Interviewer: The starting design is an antibody Fv against a bacterial S-adenosylmethionine tRNA ribosyltransferase.

The target is: MDGGARLEQAIGELLDLRRPGTTICPSEAARRVDPAEWRELMPAARAAAGRLAAAGQVEVTQGGVVVDVATARGPVRIRRPEG

The starting Fv is: VH: EVQLVESGGGLVQPGGSLRLSCAASGFTFSRHAMNWVRQAPGKGLEWVGEIKNKANGGTTHYAESVKGRFTISRDDSKNSLYLQMNSLKTEDTAVYYCARLNIWRKYKGGKIRWFDPWGQGTTVTVSS VL: DIVMTQTPLSLSVTPGQPASISCKSSQSLVHKNGGTGLNWVLQKPGQSPQRLIYEASIRASGVPDRFSGSGSGTDFTLKISRVEAEDVGVYYCMQLLSPPTFGQGTKLEIK

The two are predicted to dock like this:
Amino acid sequence: MDGGARLEQAIGELLDLRRPGTTICPSEAARRVDPAEWRELMPAARAAAGRLAAAGQVEVTQGGVVVDVATARGPVRIRRPEG
Amino acid sequence: EVQLVESGGGLVQPGGSLRLSCAASGFTFSRHAMNWVRQAPGKGLEWVGEIKNKANGGTTHYAESVKGRFTISRDDSKNSLYLQMNSLKTEDTAVYYCARLNIWRKYKGGKIRWFDPWGQGTTVTVSS
Amino acid sequence: DIVMTQTPLSLSVTPGQPASISCKSSQSLVHKNGGTGLNWVLQKPGQSPQRLIYEASIRASGVPDRFSGSGSGTDFTLKISRVEAEDVGVYYCMQLLSPPTFGQGTKLEIK
Repeated sequence: MDGGARLEQAIGELLDLRRPGTTICPSEAARRVDPAEWRELMPAARAAAGRLAAAGQVEVTQGGVVVDVATARGPVRIRRPEG
Repeated sequence: EVQLVESGGGLVQPGGSLRLSCAASGFTFSRHAMNWVRQAPGKGLEWVGEIKNKANGGTTHYAESVKGRFTISRDDSKNSLYLQMNSLKTEDTAVYYCARLNIWRKYKGGKIRWFDPWGQGTTVTVSS
Repeated sequence: DIVMTQTPLSLSVTPGQPASISCKSSQSLVHKNGGTGLNWVLQKPGQSPQRLIYEASIRASGVPDRFSGSGSGTDFTLKISRVEAEDVGVYYCMQLLSPPTFGQGTKLEIK
């Protein structure tokens, strides 16, 4: 499986395991895909979150505020869209 | 803090009218469907109706017991939900709650739906 | 409309003992896509209803782990492993498929 597609799948699976209304960070998806080398996956994990956000499947947040992961600086959270 | 606060309850005669308000704060009101639920004295909960958010058509649906007499509306600019009650009957006597619908759309499987929060309620008494 | 039937309608429990409440729906709540829409709410004396369990088994934030929900199809159960004084109130099952309907409520009291 393509690494970017696996990271998107990991994000979806992790969010389904959480209680509704909670968040995950990109490192959780990276660790799910490759526990040993997860740090090397961090740029890809953030990019995967960005693609899911562009498709309307998640929101990327900082301090509860939706941000664009491509321009955001520092740690971000991933959640299902409010509704 | 996410809050819903109902107001506008009171005493009214059968055949009269009353308008309830529900003021929302602490969340993006325009993204949520909203509901009215009532509770007659000493009785259980009864759903009254819903109004969907604009993105889902803004449509309303009502319990059969109130259809044609009650109208739900919303004003997203004021974060407010309304219930217009006409042709009131004694069986409409109840505490009226507003409730926010939440939907969580899973990656696999269906949607998870729940009401949270509920307001504190406002009392309507229909009596001659 | 989907009729929700709760049993018992009243329950008196010694503190520390378990409690179990049944909720049965007149038609299956399981959809092809997996959602049930089954919720439990608690109304404590003098208060408005508050969330307790959604999707039959998911505890709402802040709900103690002594509460658990289970079931599928038409048969659902709420269990409290050890009842405490703060658990007093009326428990309602409800379904949010369409249109929303509630069980009659189960009043939990401490004896």

How does it sit?

Designer: All the structures and binding outcomes here are computed, and none is measured. HC and LC mark the binder's heavy and light chains, each numbered sequentially.

CDR-H3 makes much of the contact. HC Y107 lies against target Q9 and G12, the backbones of HC Y107 and K108 hydrogen-bond to target D16, and HC W104 and W114 join LC Y54 around target P20. In CDR-H1, HC R31 forms a salt bridge with target E59, while HC H32 meets the target's C-terminal E82 and G83.

Interviewer: Each step builds on the template, the best design so far. What does HC H32Y/Y107F do?

Designer: It gives a predicted gain and becomes the template. HC Y32 keeps the histidine's hydrogen bond to target E82 and its packing. HC F107 leaves target Q9 and settles among G12, L15, L52, Q57, V58 and R80. Shedding the hydroxyl plausibly suits this partly hydrophobic patch, though this step cannot separate the substitutions.

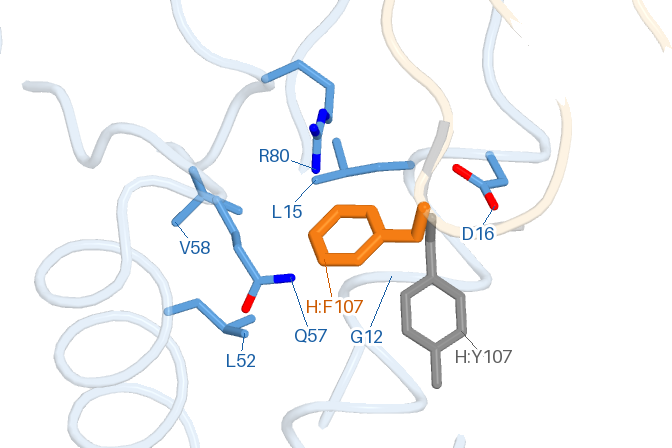
HC Y107F, with the old side chain gray, the new one orange, and target residues including L15, L52 and V58 blue. These views use one predicted model apiece and draw its polar contacts as dashes; the text follows the consensus of the predictions, so the two can differ.

Interviewer: What about HC Y32H/F107L?

Designer: That is predicted to bind far worse. No reliable pose emerges, so there are no new contacts to read. Leucine may fill the patch around target L15 less well than a ring, but HC 32 changes too.

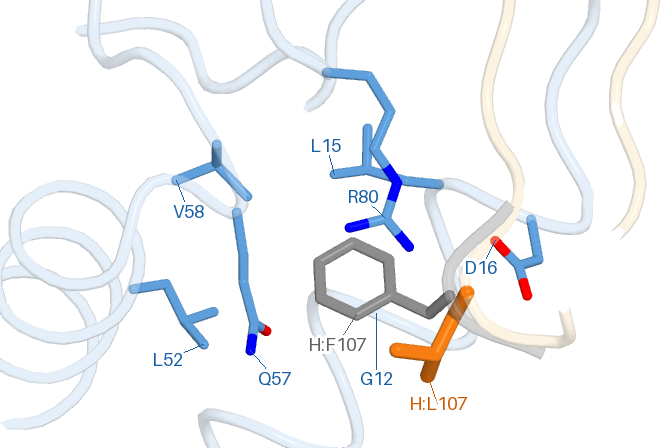
HC F107L beside target G12, L15, L52 and V58.

Interviewer: And HC F107Q alone?

Designer: A large predicted loss. Glutamine keeps the backbone hydrogen bond to target D16 but loses all the ring's packing, and a backbone bond from HC T28 to target E82 also goes. A flexible, polar amide seems a poor match for the patch.

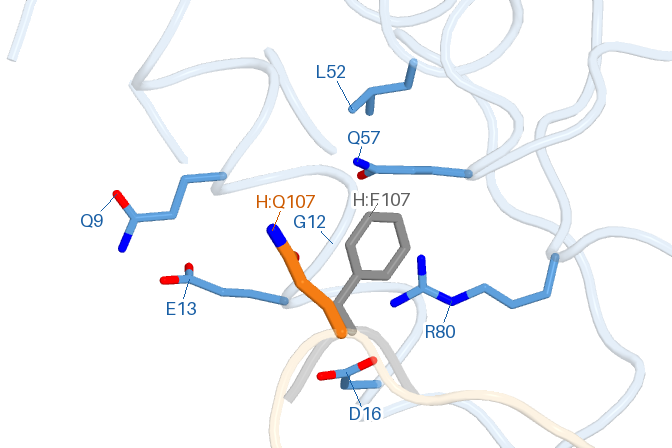
HC F107Q near target G12, D16 and Q57.

Interviewer: How does HC I103T fare?

Designer: Predicted binding is about the same, so the template stays. Either residue bonds backbone to backbone with target G83, which may explain why swapping these beta-branched side chains matters little. HC W104 shifts from target G21 toward R18 and R19.

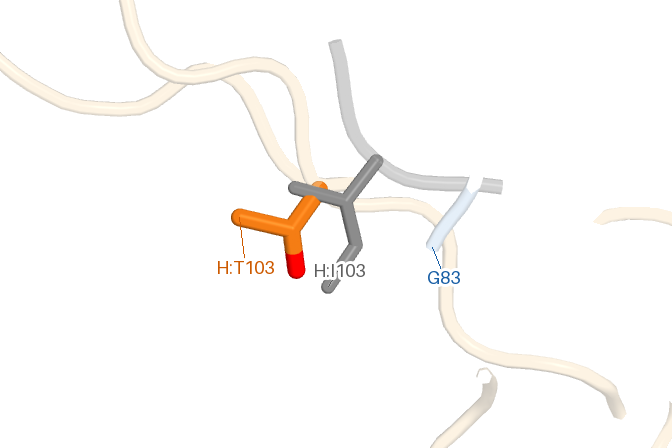
HC I103T beside target G83.

Interviewer: What happens with HC R105Y?

Designer: It is predicted to bind far worse, with no dependable placement on the target. The arginine uses its backbone to bond to target R80. Tyrosine could do that too, so the contacts leave the loss unexplained.

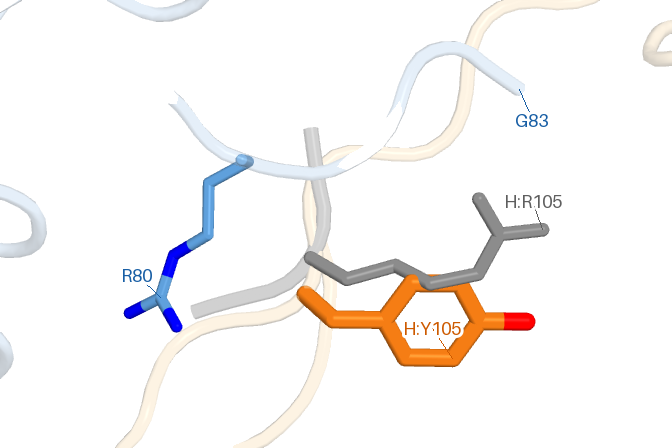
HC R105Y with target R80 and G83.

Interviewer: And HC T28G/Y32A?

Designer: The predicted loss is large, and the pose is uncertain. In the template, both residues hydrogen-bond to target E82, and the tyrosine rests against E82 and G83. Removing both hydroxyls and the ring probably loosens the hold on the target's tail.

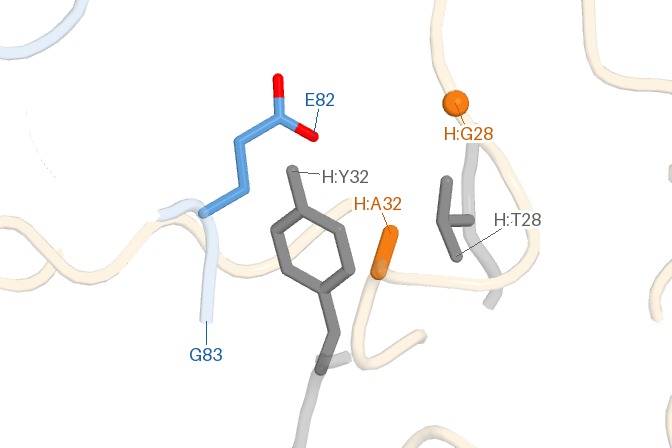
HC T28G/Y32A beside target E82 and G83.

Interviewer: What comes of HC N102T/I103T?

Designer: This pair is predicted to bind better, and both are carried forward. HC 102 still only grazes target G83, and HC 103 keeps its backbone bond there. HC W104 trades target L15 and G21 for D16, while HC I112 leaves target P20. Since HC I103T alone is neutral, HC N102T or the combination seems responsible, but the contacts offer no clear reason.

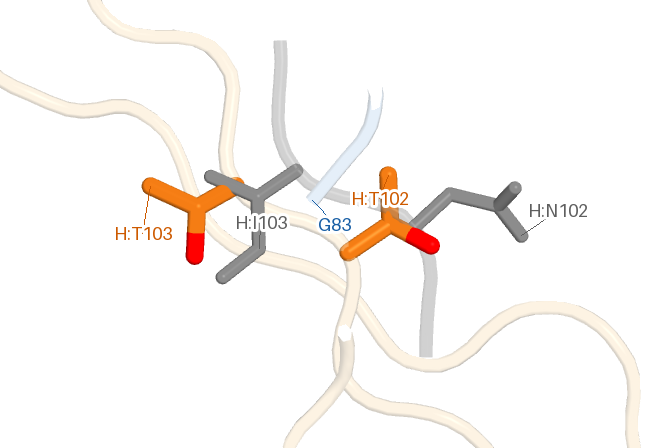
HC N102T/I103T next to target G83.

Interviewer: How about HC T103R/LC Y54K?

Designer: It brings a large predicted loss and no settled pose. Long, positive side chains replace a compact residue beside target G83 and a ring against target P20. Crowding at the former or lost packing at the latter could be the cause.

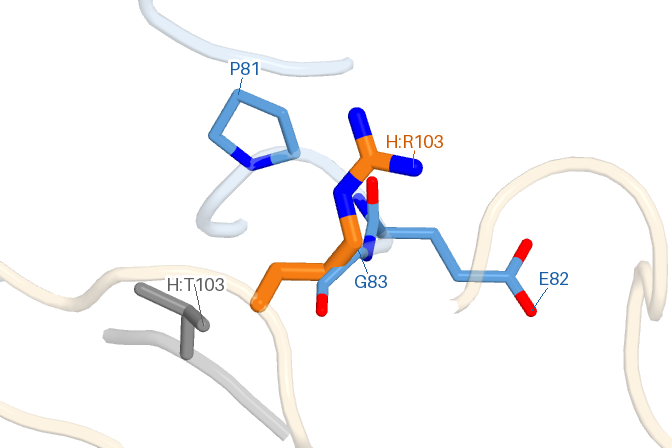
HC T103R laid onto the template's pose, near target P81, E82 and G83.

Interviewer: And HC Y32L/LC A60L?

Designer: That is predicted to bind far worse, and its position is unresolved. Leucine cannot make the tyrosine's hydrogen bond to target E82. LC A60 has no consistent target contact in the template, though added bulk there could also matter.

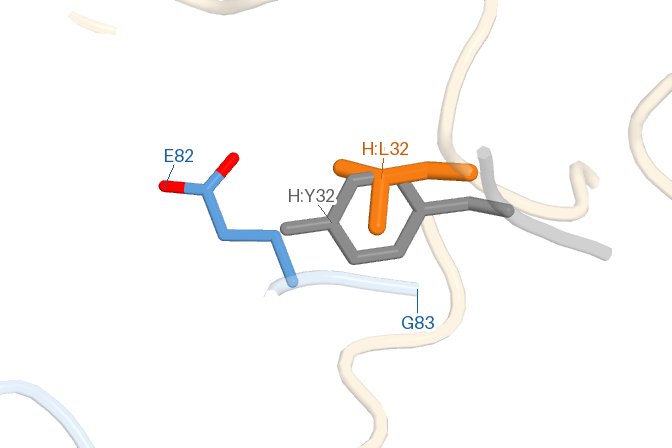
HC Y32L beside target E82 and G83.

Interviewer: What does HC K108S do?

Designer: It yields a predicted gain and joins the template. Lysine bonds to target D16 only through its backbone. Serine keeps that bond and adds one from its side chain, and HC F107 regains contact with target L15. A short hydroxyl donor seems well placed to reach a carboxylate already held by the backbone.

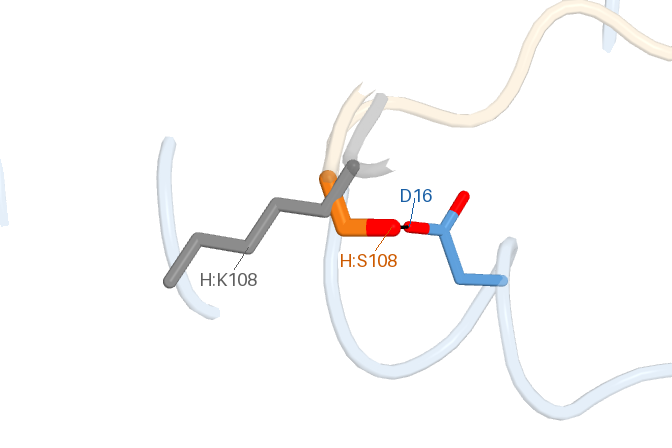
HC K108S with target D16.

Interviewer: What about HC R105F/K106E?

Designer: A large loss is predicted, without a trustworthy pose. By now HC R105 only brushes target R80, while HC K106 lies against target D16. Glutamate could repel that aspartate, but HC R105Y also fares badly, so either substitution may contribute.

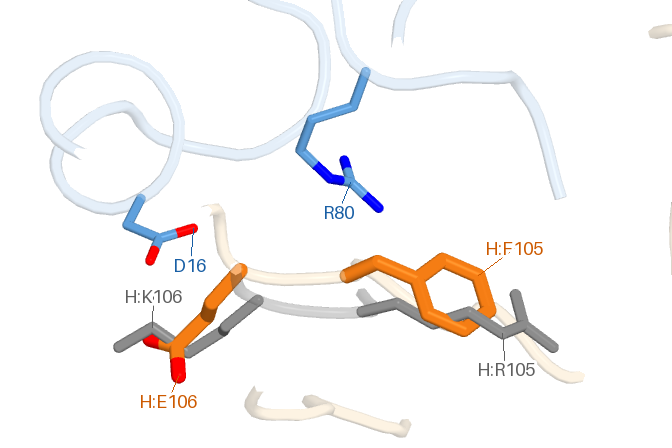
HC R105F/K106E laid onto the template's pose, near target D16 and R80.

Interviewer: How does HC F107Q behave in this template?

Designer: Again it is predicted to bind far worse, this time with no clear pose. The substitutions adopted since apparently cannot make up for the ring's packing against target G12, L15, Q57 and V58.

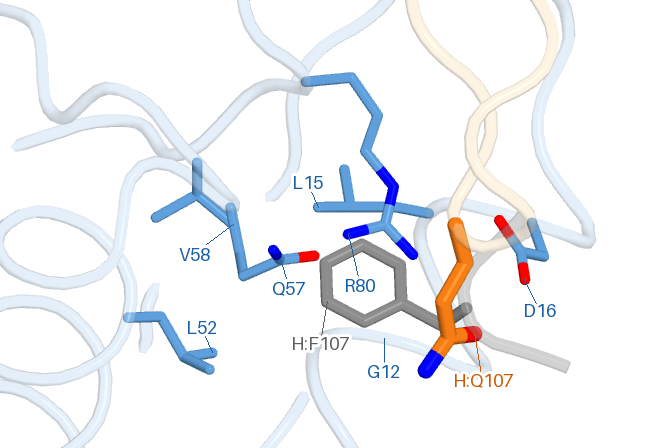
HC F107Q among target G12, L15, Q57 and V58.

Interviewer: And HC K106N?

Designer: The result is a large predicted loss, and the complex has no well-defined arrangement. Asparagine is shorter and neutral, so lysine's reach, its positive charge or both probably matter beside target D16, although the modelled contact is packing and not a salt bridge.

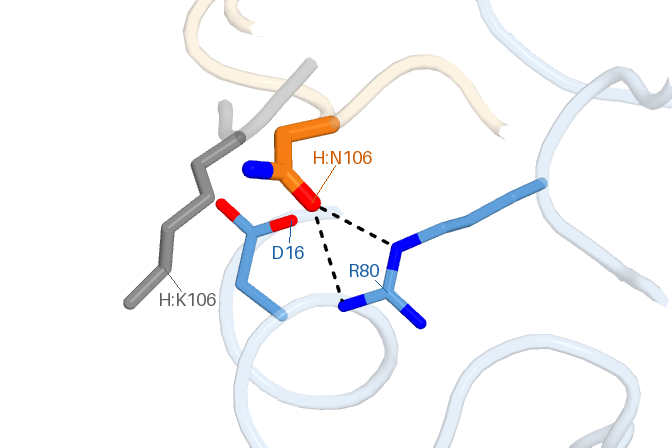
HC K106N near target D16 and R80.

Interviewer: What follows from HC F27L/Y32F?

Designer: It is predicted to bind far worse. HC F32 still rests on target E82 and G83 but lacks the hydrogen bond, and HC T28 loses its bonds to E82 as well. HC 27 gives up its faint touch on that glutamate. The tyrosine hydroxyl may organize this network, but HC F27L could also disturb the loop.

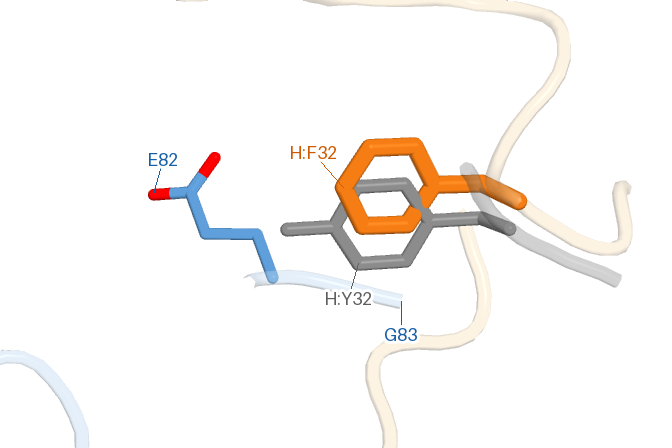
HC Y32F beside target E82 and G83.

Interviewer: How about HC S108N?

Designer: That carries a large predicted loss. The backbone bond to target D16 survives, but the side-chain bond disappears, and HC F107 comes off target L15. Asparagine can donate hydrogen bonds too, so serine's size and geometry appear to count.

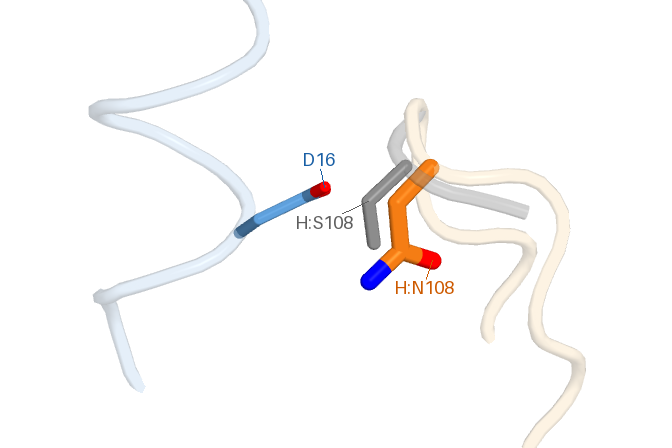
HC S108N with target D16.

Interviewer: And HC W104Y/K106H?

Designer: The pair is predicted to bind worse. HC Y104 keeps target P20 and R80, loses D16, and hydrogen-bonds to the backbone of L15. HC H106 still lies against target D16, and HC R105 and F107 gain contacts with target R80. The smaller ring or histidine's weaker charge may outweigh those additions, but the contacts do not settle it.

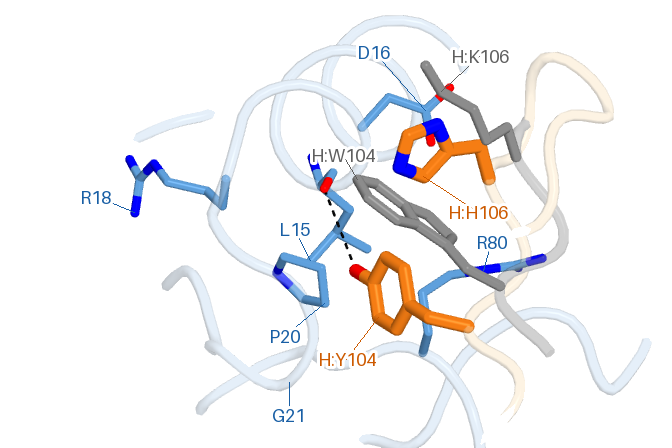
HC W104Y/K106H near target L15, D16, P20 and R80.

Interviewer: What does HC F107Y do?

Designer: Restoring tyrosine causes a large predicted loss. The ring returns to target Q9 and G12, giving up L15, Q57 and V58, while the backbone bond to D16 remains. This isolates the hydroxyl, which is probably costly to bury in that patch.

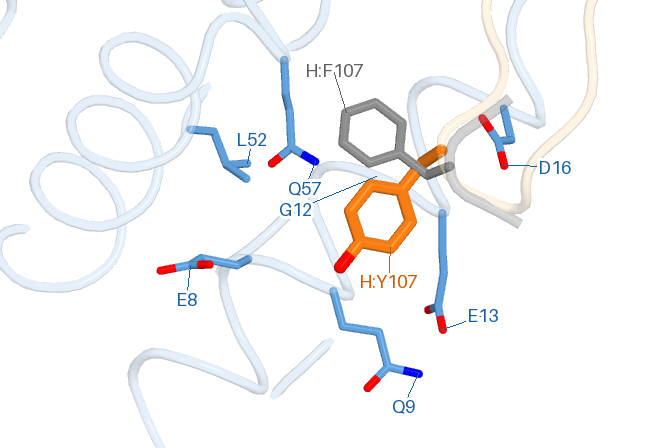
HC F107Y near target Q9, G12, D16 and Q57.

Interviewer: Which design comes out best overall?

Designer: The one carrying HC H32Y/N102T/I103T/Y107F/K108S, with LC unchanged. It is predicted to bind far better than the start, with a confidently modelled interface.

Its sequence is: VH: EVQLVESGGGLVQPGGSLRLSCAASGFTFSRYAMNWVRQAPGKGLEWVGEIKNKANGGTTHYAESVKGRFTISRDDSKNSLYLQMNSLKTEDTAVYYCARLTTWRKFSGGKIRWFDPWGQGTTVTVSS VL: DIVMTQTPLSLSVTPGQPASISCKSSQSLVHKNGGTGLNWVLQKPGQSPQRLIYEASIRASGVPDRFSGSGSGTDFTLKISRVEAEDVGVYYCMQLLSPPTFGQGTKLEIK

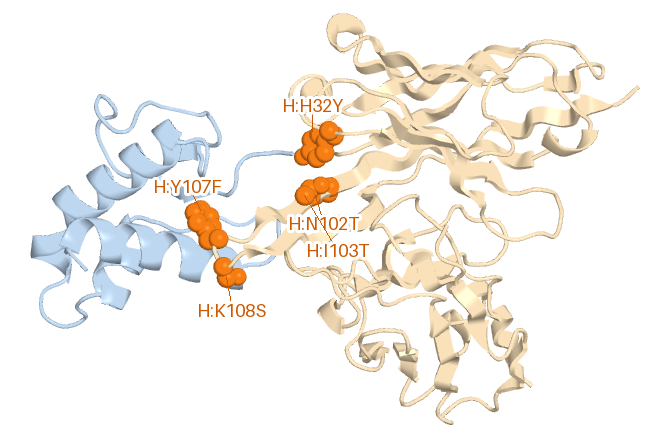
The whole final complex, with the target pale blue, the binder pale orange and side chains that differ from the start as orange spheres.

Interviewer: So what does this target want from a binder?

Designer: The predictions favor phenylalanine at HC 107, a nonpolar ring against target G12, L15, Q57 and V58. Around target D16, they favor a small hydroxyl at HC 108 and a long, positive lysine at HC 106. At target E82, they favor hydrogen bonds from HC T28 and Y32, though those positions change only in paired substitutions.

Threonines at HC 102 and 103 are favored together, with the latter's backbone holding target G83. The modelled interface also keeps HC R31 paired with target E59, and the rings of HC W104, HC W114 and LC Y54 around target P20.

The predictions argue against polar groups at HC 107, asparagine at HC 106 or 108, and an aromatic in place of HC R105, even though that arginine hardly meets the target.